# Reading the interface between a nanobody and a YokE-like PH domain

The starting design was a 118-residue nanobody (VHH) that sat against a Flavobacteriaceae YokE-like PH domain-containing protein, using all three CDRs and part of its framework. The target sequence may represent just one domain of that protein. All structures and effects on binding described here were computed, not measured.

Target sequence: MEHIFEAFQNSFQPDEKAIFIANVKDEKNEEGDLMLTNKRMVFYPAKPKEIYDVLFINIDLIDTVTRTEKGLIVSSGDKKGTYEIEHLKEDFIQKLKGLNANIQLS

Starting nanobody: QVQLQESGGGLVQAGGSLRLSCAASGYTDNIFFTGWYRQAPGKEREFVAAININDYKLYADSVKGRFTISRDNAKNTVYLQMNSLKPEDTAVYYCAALSFETDSRIYWGQGTQVTVSS

Numbering runs sequentially along each chain, without an antibody numbering scheme. At the center of the interface, binder F32 lay against target A7, F8, Y44 and F56. Binder F33, A50, L98 and I106 gathered around target I51, while framework Y37, F47 and W108 covered the target stretch from K49 to Y52. On one flank, CDR2 met the target's N-terminal helix. On the other, CDR3 hydrogen-bonded to the strand carrying target F56 and N58.

Substitutions always refer to the nanobody. Each variant was compared with the parent, meaning the best design up to that point.

## CDR3 and the surface around target I51

With L58→F + L98→F + S104→L + I106→R, predicted binding was far weaker, and no reliable pose emerged. In the parent, binder L58 had touched target P48 and E50, and binder L98 and I106 had flanked target I51. Binder S104 had hydrogen-bonded to the backbone of target F56. Extra bulk, a lost hydroxyl and a charge beside hydrophobic residues were all plausible liabilities, but their effects could not be separated.

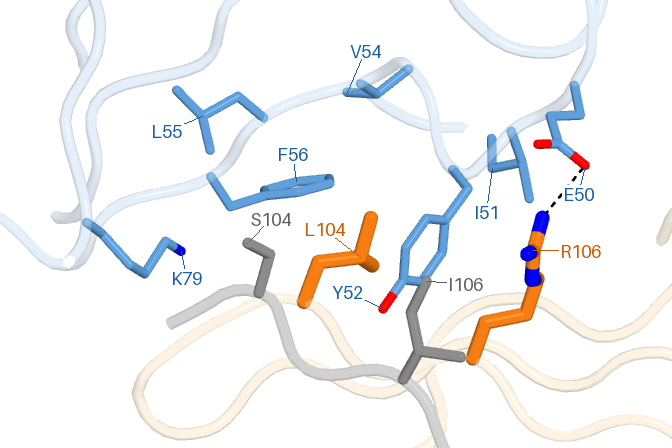
S104→L and I106→R are shown near target I51, Y52, F56 and K79, with old side chains in gray, new ones in orange and target residues in blue. Throughout, dashed lines are the polar contacts of just the one model drawn; only those that persist from model to model count as bonds in the text.

E101→Y was predicted to be roughly neutral. The CDR3 glutamate had made no consistent contact, whereas the tyrosine rested on target Q13, and binder Y37 also picked up target I51. The added packing brought no clear benefit, so the parent was kept.

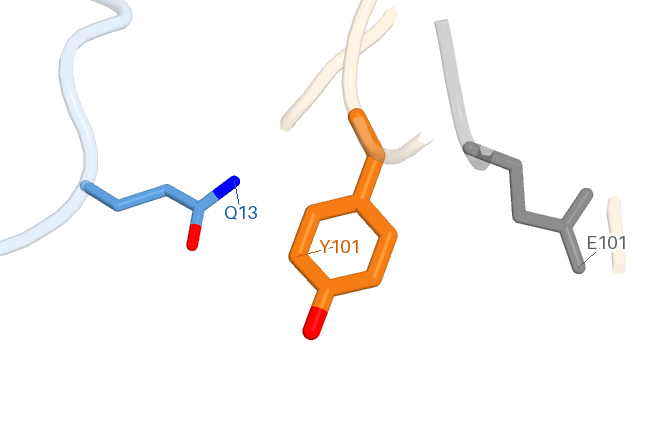
E101→Y is shown beside target Q13.

F33→A + I106→V greatly reduced predicted binding and left the complex without a dependable model. Both original side chains had contacted target I51, with binder I106 also reaching target Y52. Shrinking them together probably left this hydrophobic patch poorly covered, although either change might have done most of the damage.

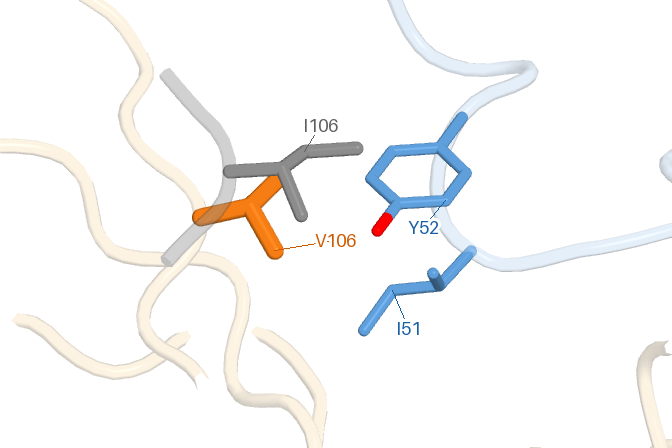
I106→V is shown with target I51 and Y52.

On its own, N52→L was predicted to be strongly deleterious. This CDR2 asparagine had only grazed target Y44, and the variant gave no trustworthy pose, so contacts did not explain the loss. The small polar side chain may have supported the loop's shape in a way that leucine could not.

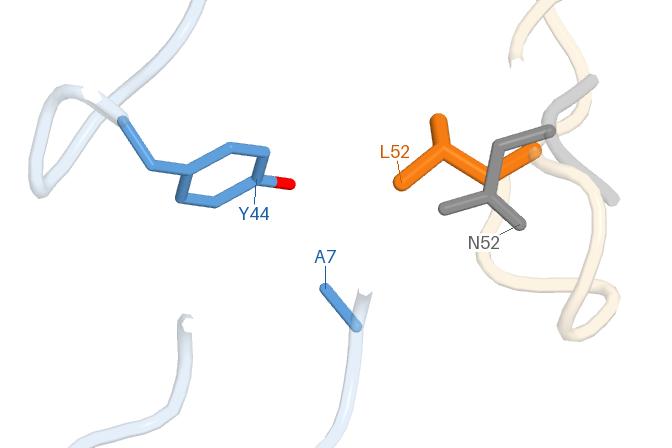
N52→L is shown near target A7 and Y44.

Predicted binding was also much weaker with L98→Y, which could not be placed on the target with confidence. The leucine, at the base of CDR3, had nestled against target I51, V54 and F56. A larger, rigid ring tipped with a hydroxyl probably fitted this nonpolar space badly.

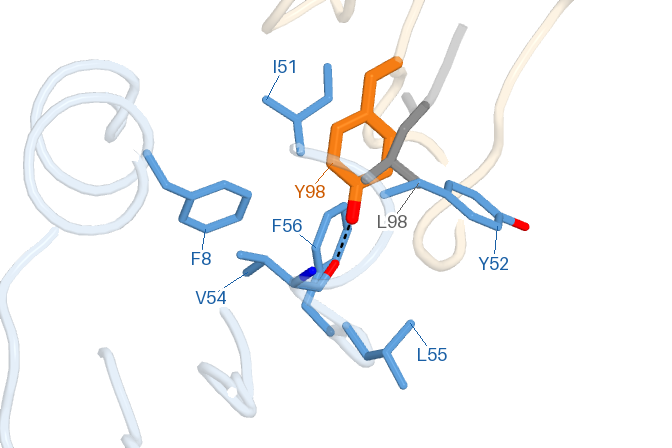
L98→Y is shown among target F8, I51, Y52, V54 and F56.

## The CDR3 tip and target N58

D103→Y reduced predicted binding. The aspartate had lain against target L61 and K79, forming a salt bridge with the lysine. Tyrosine kept the packing but could not pair charges. Next door, binder T102 gained contact with target L61 and lost its backbone hydrogen bond to target N58. The ring apparently offered too little in exchange for those polar interactions.

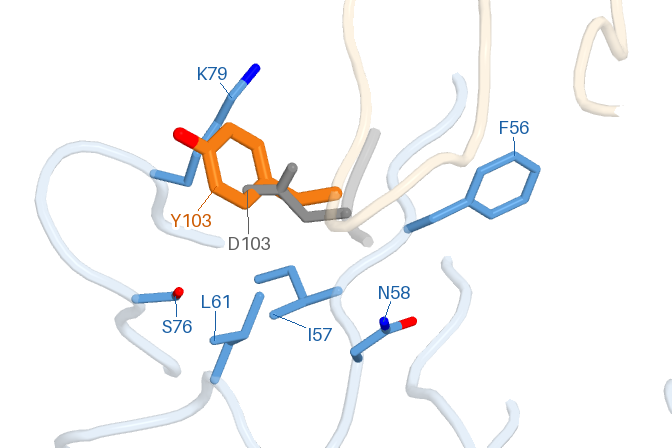
D103→Y is shown near target N58, L61 and K79.

For E101→Y + D103→N, predicted binding was stronger, and this variant became the parent. Binder Y101 again rested on target Q13. Binder N103 gave up the salt bridge, instead touching target I57 and hydrogen-bonding to target S76 and the backbone of target N58.

Since E101→Y alone had been neutral, the gain pointed to N103, at least alongside Y101. An amide can donate hydrogen bonds as well as accept them, which may have suited this site better than a carboxylate. Both the salt bridge and the T102 hydrogen bond were absent here too, so their loss alone could not explain the result with tyrosine at 103.

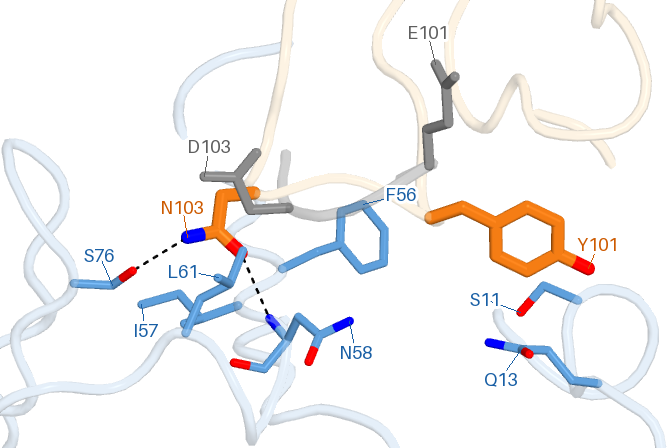
D103→N and E101→Y are shown with target Q13, I57, N58 and S76.

## CDR1, CDR2 and the target's N-terminal helix

F32→P + F33→S + Y56→F + L98→Y was predicted to be highly deleterious, and no convincing complex was obtained. It removed the CDR1 rings that had covered target A7, F8, Y44, I51, V54 and F56, while binder Y56 had made only glancing contact. Because L98→Y had already caused a large loss alone, this variant said little about the other positions.

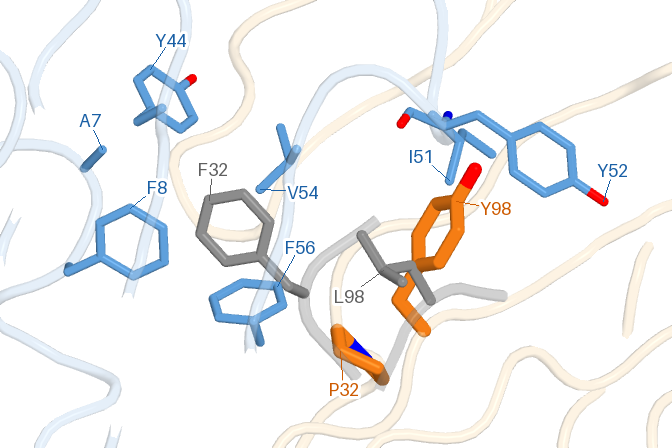
L98→Y and F32→P are shown near target F8, Y44, I51 and F56, with the variant overlaid on the earlier design's pose.

Predicted binding was greatly reduced by N54→D + L58→F + F100→V + N103→E. Binder N54 had hydrogen-bonded to the backbone of target E6 and A7, but aspartate engaged target N10 instead. Binder F58 added contact with target K49, and binder V100 kept target F56 while losing S11. Binder E103 lost the asparagine's hydrogen bonds and only brushed target L61 and K79. Replacing two amides with acids, which cannot normally donate to backbone carbonyls, was a plausible cause, though neither was isolated here.

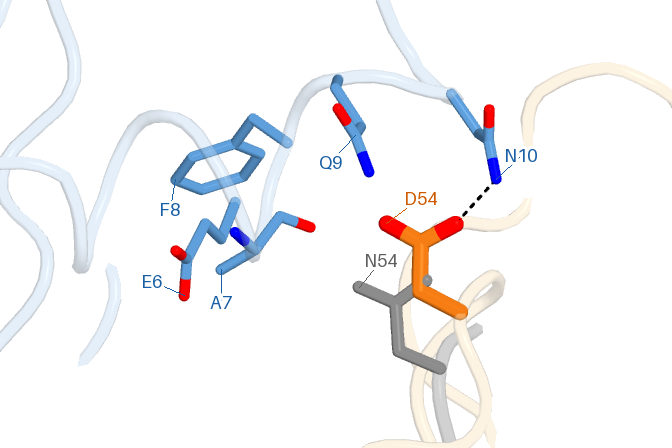
N54→D is shown against target E6, A7 and N10.

N54→G alone gave weaker predicted binding. The hydrogen bonds to the backbone of target E6 and A7 disappeared, and binder F32 lost its contact with target A7. A new contact between binder Y56 and target H3 did not compensate. The amide therefore seemed to help hold CDR2 against the helix, though glycine's flexibility may also have mattered.

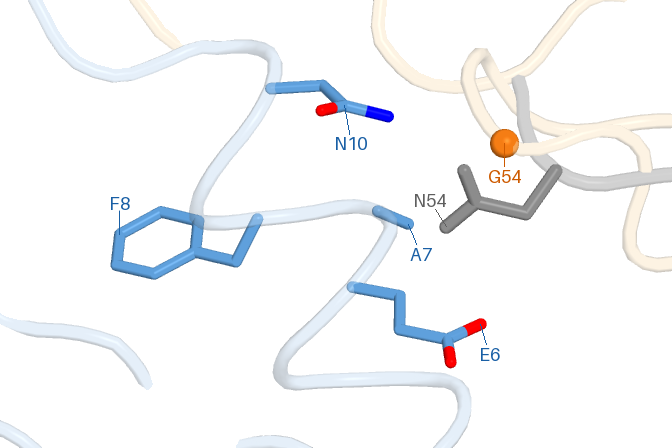
N54→G is shown beside target E6, A7, F8 and N10.

Y56→N left predicted binding essentially unchanged. The binder's tyrosine had skimmed target Y44 and P48, whereas asparagine hydrogen-bonded to target E2. This peripheral position evidently did not need a ring, but an exposed hydrogen bond, which competes with water, may have added little. The substitution was not carried forward.

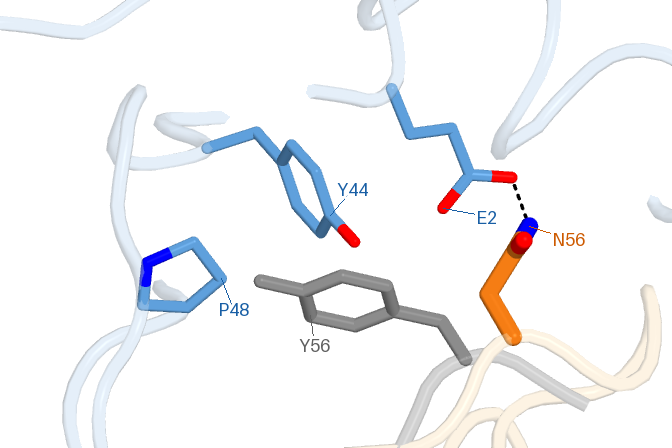
Y56→N is shown with target E2, Y44 and P48.

## The hydrophobic center and its flanks

A50→L + I53→G + L98→F + N103→K made predicted binding much weaker, with no credible pose. Binder A50 and L98 had both touched target I51, so enlarging them may have crowded it. Glycine removed the side chain that had met target N10, and lysine replaced the hydrogen-bonding amide at 103 with a positive charge near target K79. Any of these could have contributed.

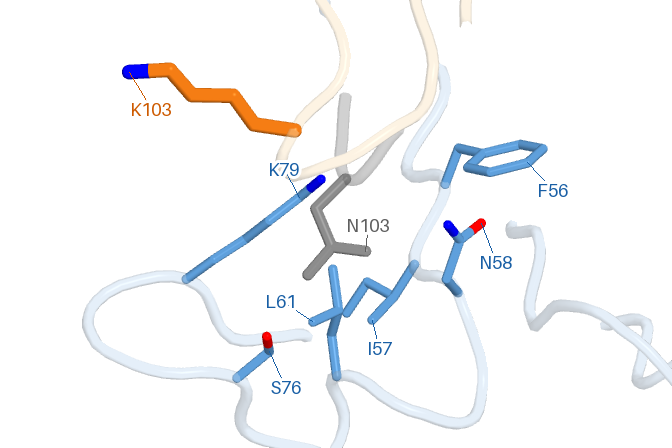
N103→K is shown near target I57, N58, S76 and K79.

The combination N54→I + Y56→K + L58→T + I106→S was predicted to be severely deleterious, and its placement was uncertain. Isoleucine could not reproduce binder N54's side-chain hydrogen bonds. Threonine and serine offered less nonpolar surface where binder L58 had met target P48 and E50, and binder I106 had met target I51 and Y52. The effect of lysine at the loosely engaged position 56 could not be read separately.

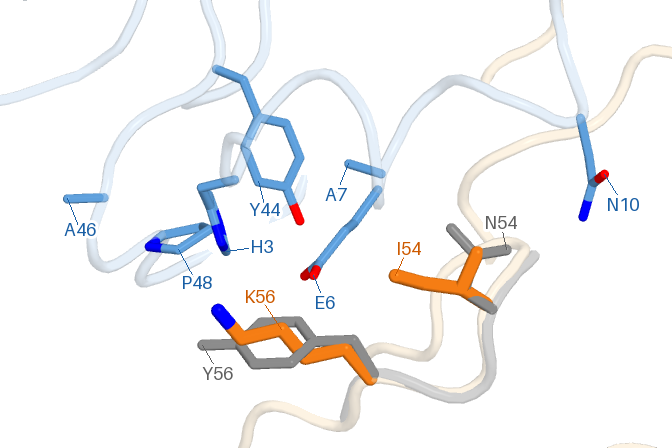
N54→I and Y56→K are shown near target E6, A7, N10 and Y44, with the variant superimposed on the earlier design's pose.

With F32→M + F33→Y + I53→S + I106→A, predicted binding was reduced. Binder M32 kept target F8 and F56 and gained V54, but lost A7 and Y44. Binder Y33 stayed on target I51 and hydrogen-bonded to target Y44. Binder S53 hardly reached the target, and binder A106 retained target Y52 but not I51. Binder Y37, A50 and N54 also lost interactions, suggesting a generally looser fit that the new hydrogen bond did not offset.

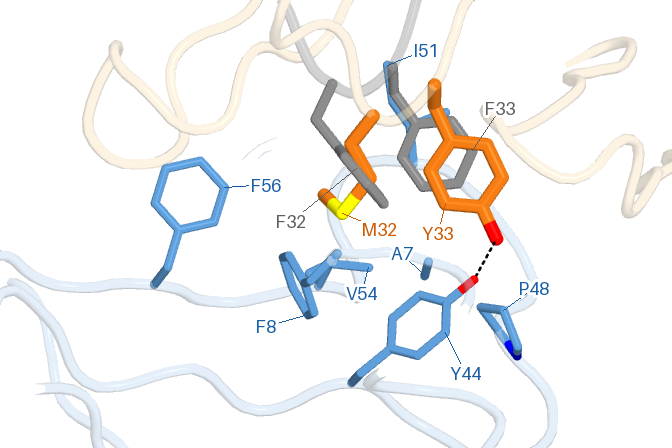
F32→M and F33→Y are shown among target A7, F8, Y44, I51, V54 and F56.

I53→L + Y56→R + F100→G + S104→G improved predicted binding, and all four were carried into the new parent. Binder R56 lay against target E2, bringing positive charge to the acidic N-terminus, while binder L53 touched the target only lightly. Binder G100 traded the ring's packing on target S11 and F56 for a backbone hydrogen bond to target R40.

Binder G104 lost the serine's hydrogen bonds in this model, but binder Y101 gained one to the backbone of target S11. The glycines may have let CDR3 settle differently, although no single substitution could be credited.

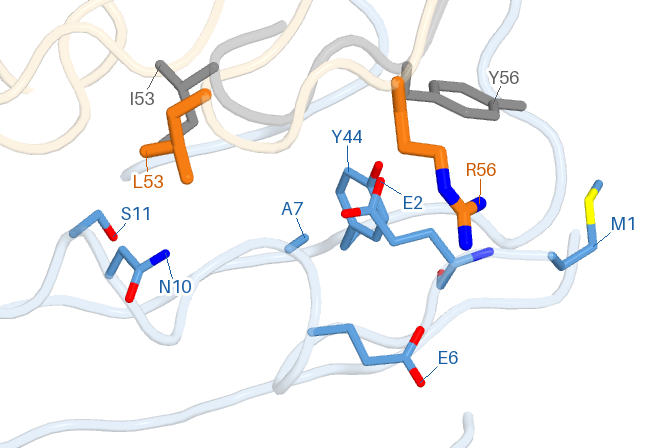
Y56→R and I53→L are shown near target E2, E6, A7, N10 and S11.

T102→N was predicted to be beneficial and was kept. Threonine and asparagine both made only marginal contact with target N58, and a hydrogen bond between binder N54 and target E2 was lost, so the contacts did not account for the gain. Asparagine tolerates turn conformations that β-branched threonine disfavors, which might have helped the loop.

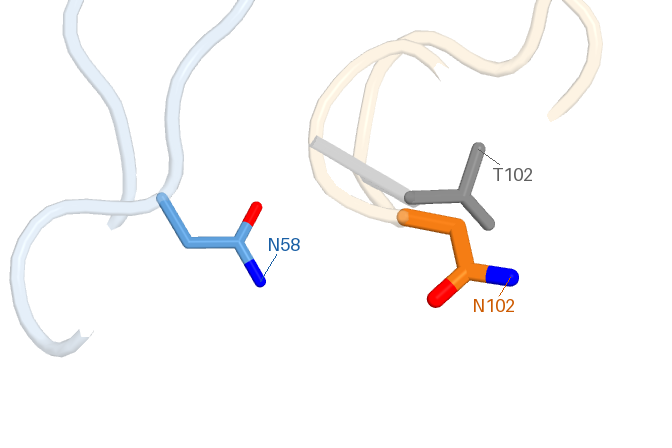
T102→N is shown beside target N58.

## What this target wants from a binder

That last variant was the best overall, with far stronger predicted binding than the start and a confidently modelled interface. It carried I53→L + Y56→R + F100→G + E101→Y + T102→N + D103→N + S104→G.

Final nanobody: QVQLQESGGGLVQAGGSLRLSCAASGYTDNIFFTGWYRQAPGKEREFVAAINLNDRKLYADSVKGRFTISRDNAKNTVYLQMNSLKPEDTAVYYCAALSGYNNGRIYWGQGTQVTVSS

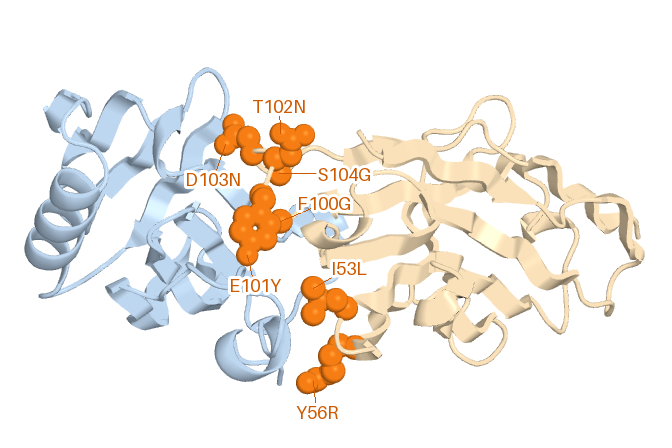
The whole final complex is shown with the target in pale blue, the binder in pale orange and the side chains that differ from the start as orange spheres.

In the final model, binder R56 formed salt bridges with target E2 and E6. Binder Y101 lay along target Q13, E16, K39 and R40, hydrogen-bonding to E16 and R40, and binder G104 made a backbone hydrogen bond to target F56. The hydrophobic center remained unsubstituted.

The predictions favored keeping that center closely fitted: phenylalanines at binder 32 and 33, and aliphatic L98 and I106, over target F8, I51, Y52, V54 and F56. Binder Y37, F47, L58 and W108 completed the cover. The evidence against tyrosine at 98 was direct, whereas the case for F32, F33 and I106 came from combined substitutions.

Around the center, the predictions favored asparagine at binder 52, at 54 against the target's N-terminal helix, and at 102 and 103 near target N58. Arginine at binder 56 and glycines at 100 and 104 were favored as part of a group, with tyrosine at 101 as an accompanying contact. The changes to avoid were leucine at 52, glycine at 54, tyrosine at 98 or 103 and, less certainly, acids at 54 and 103 or any crowding or hollowing of the packing around target I51.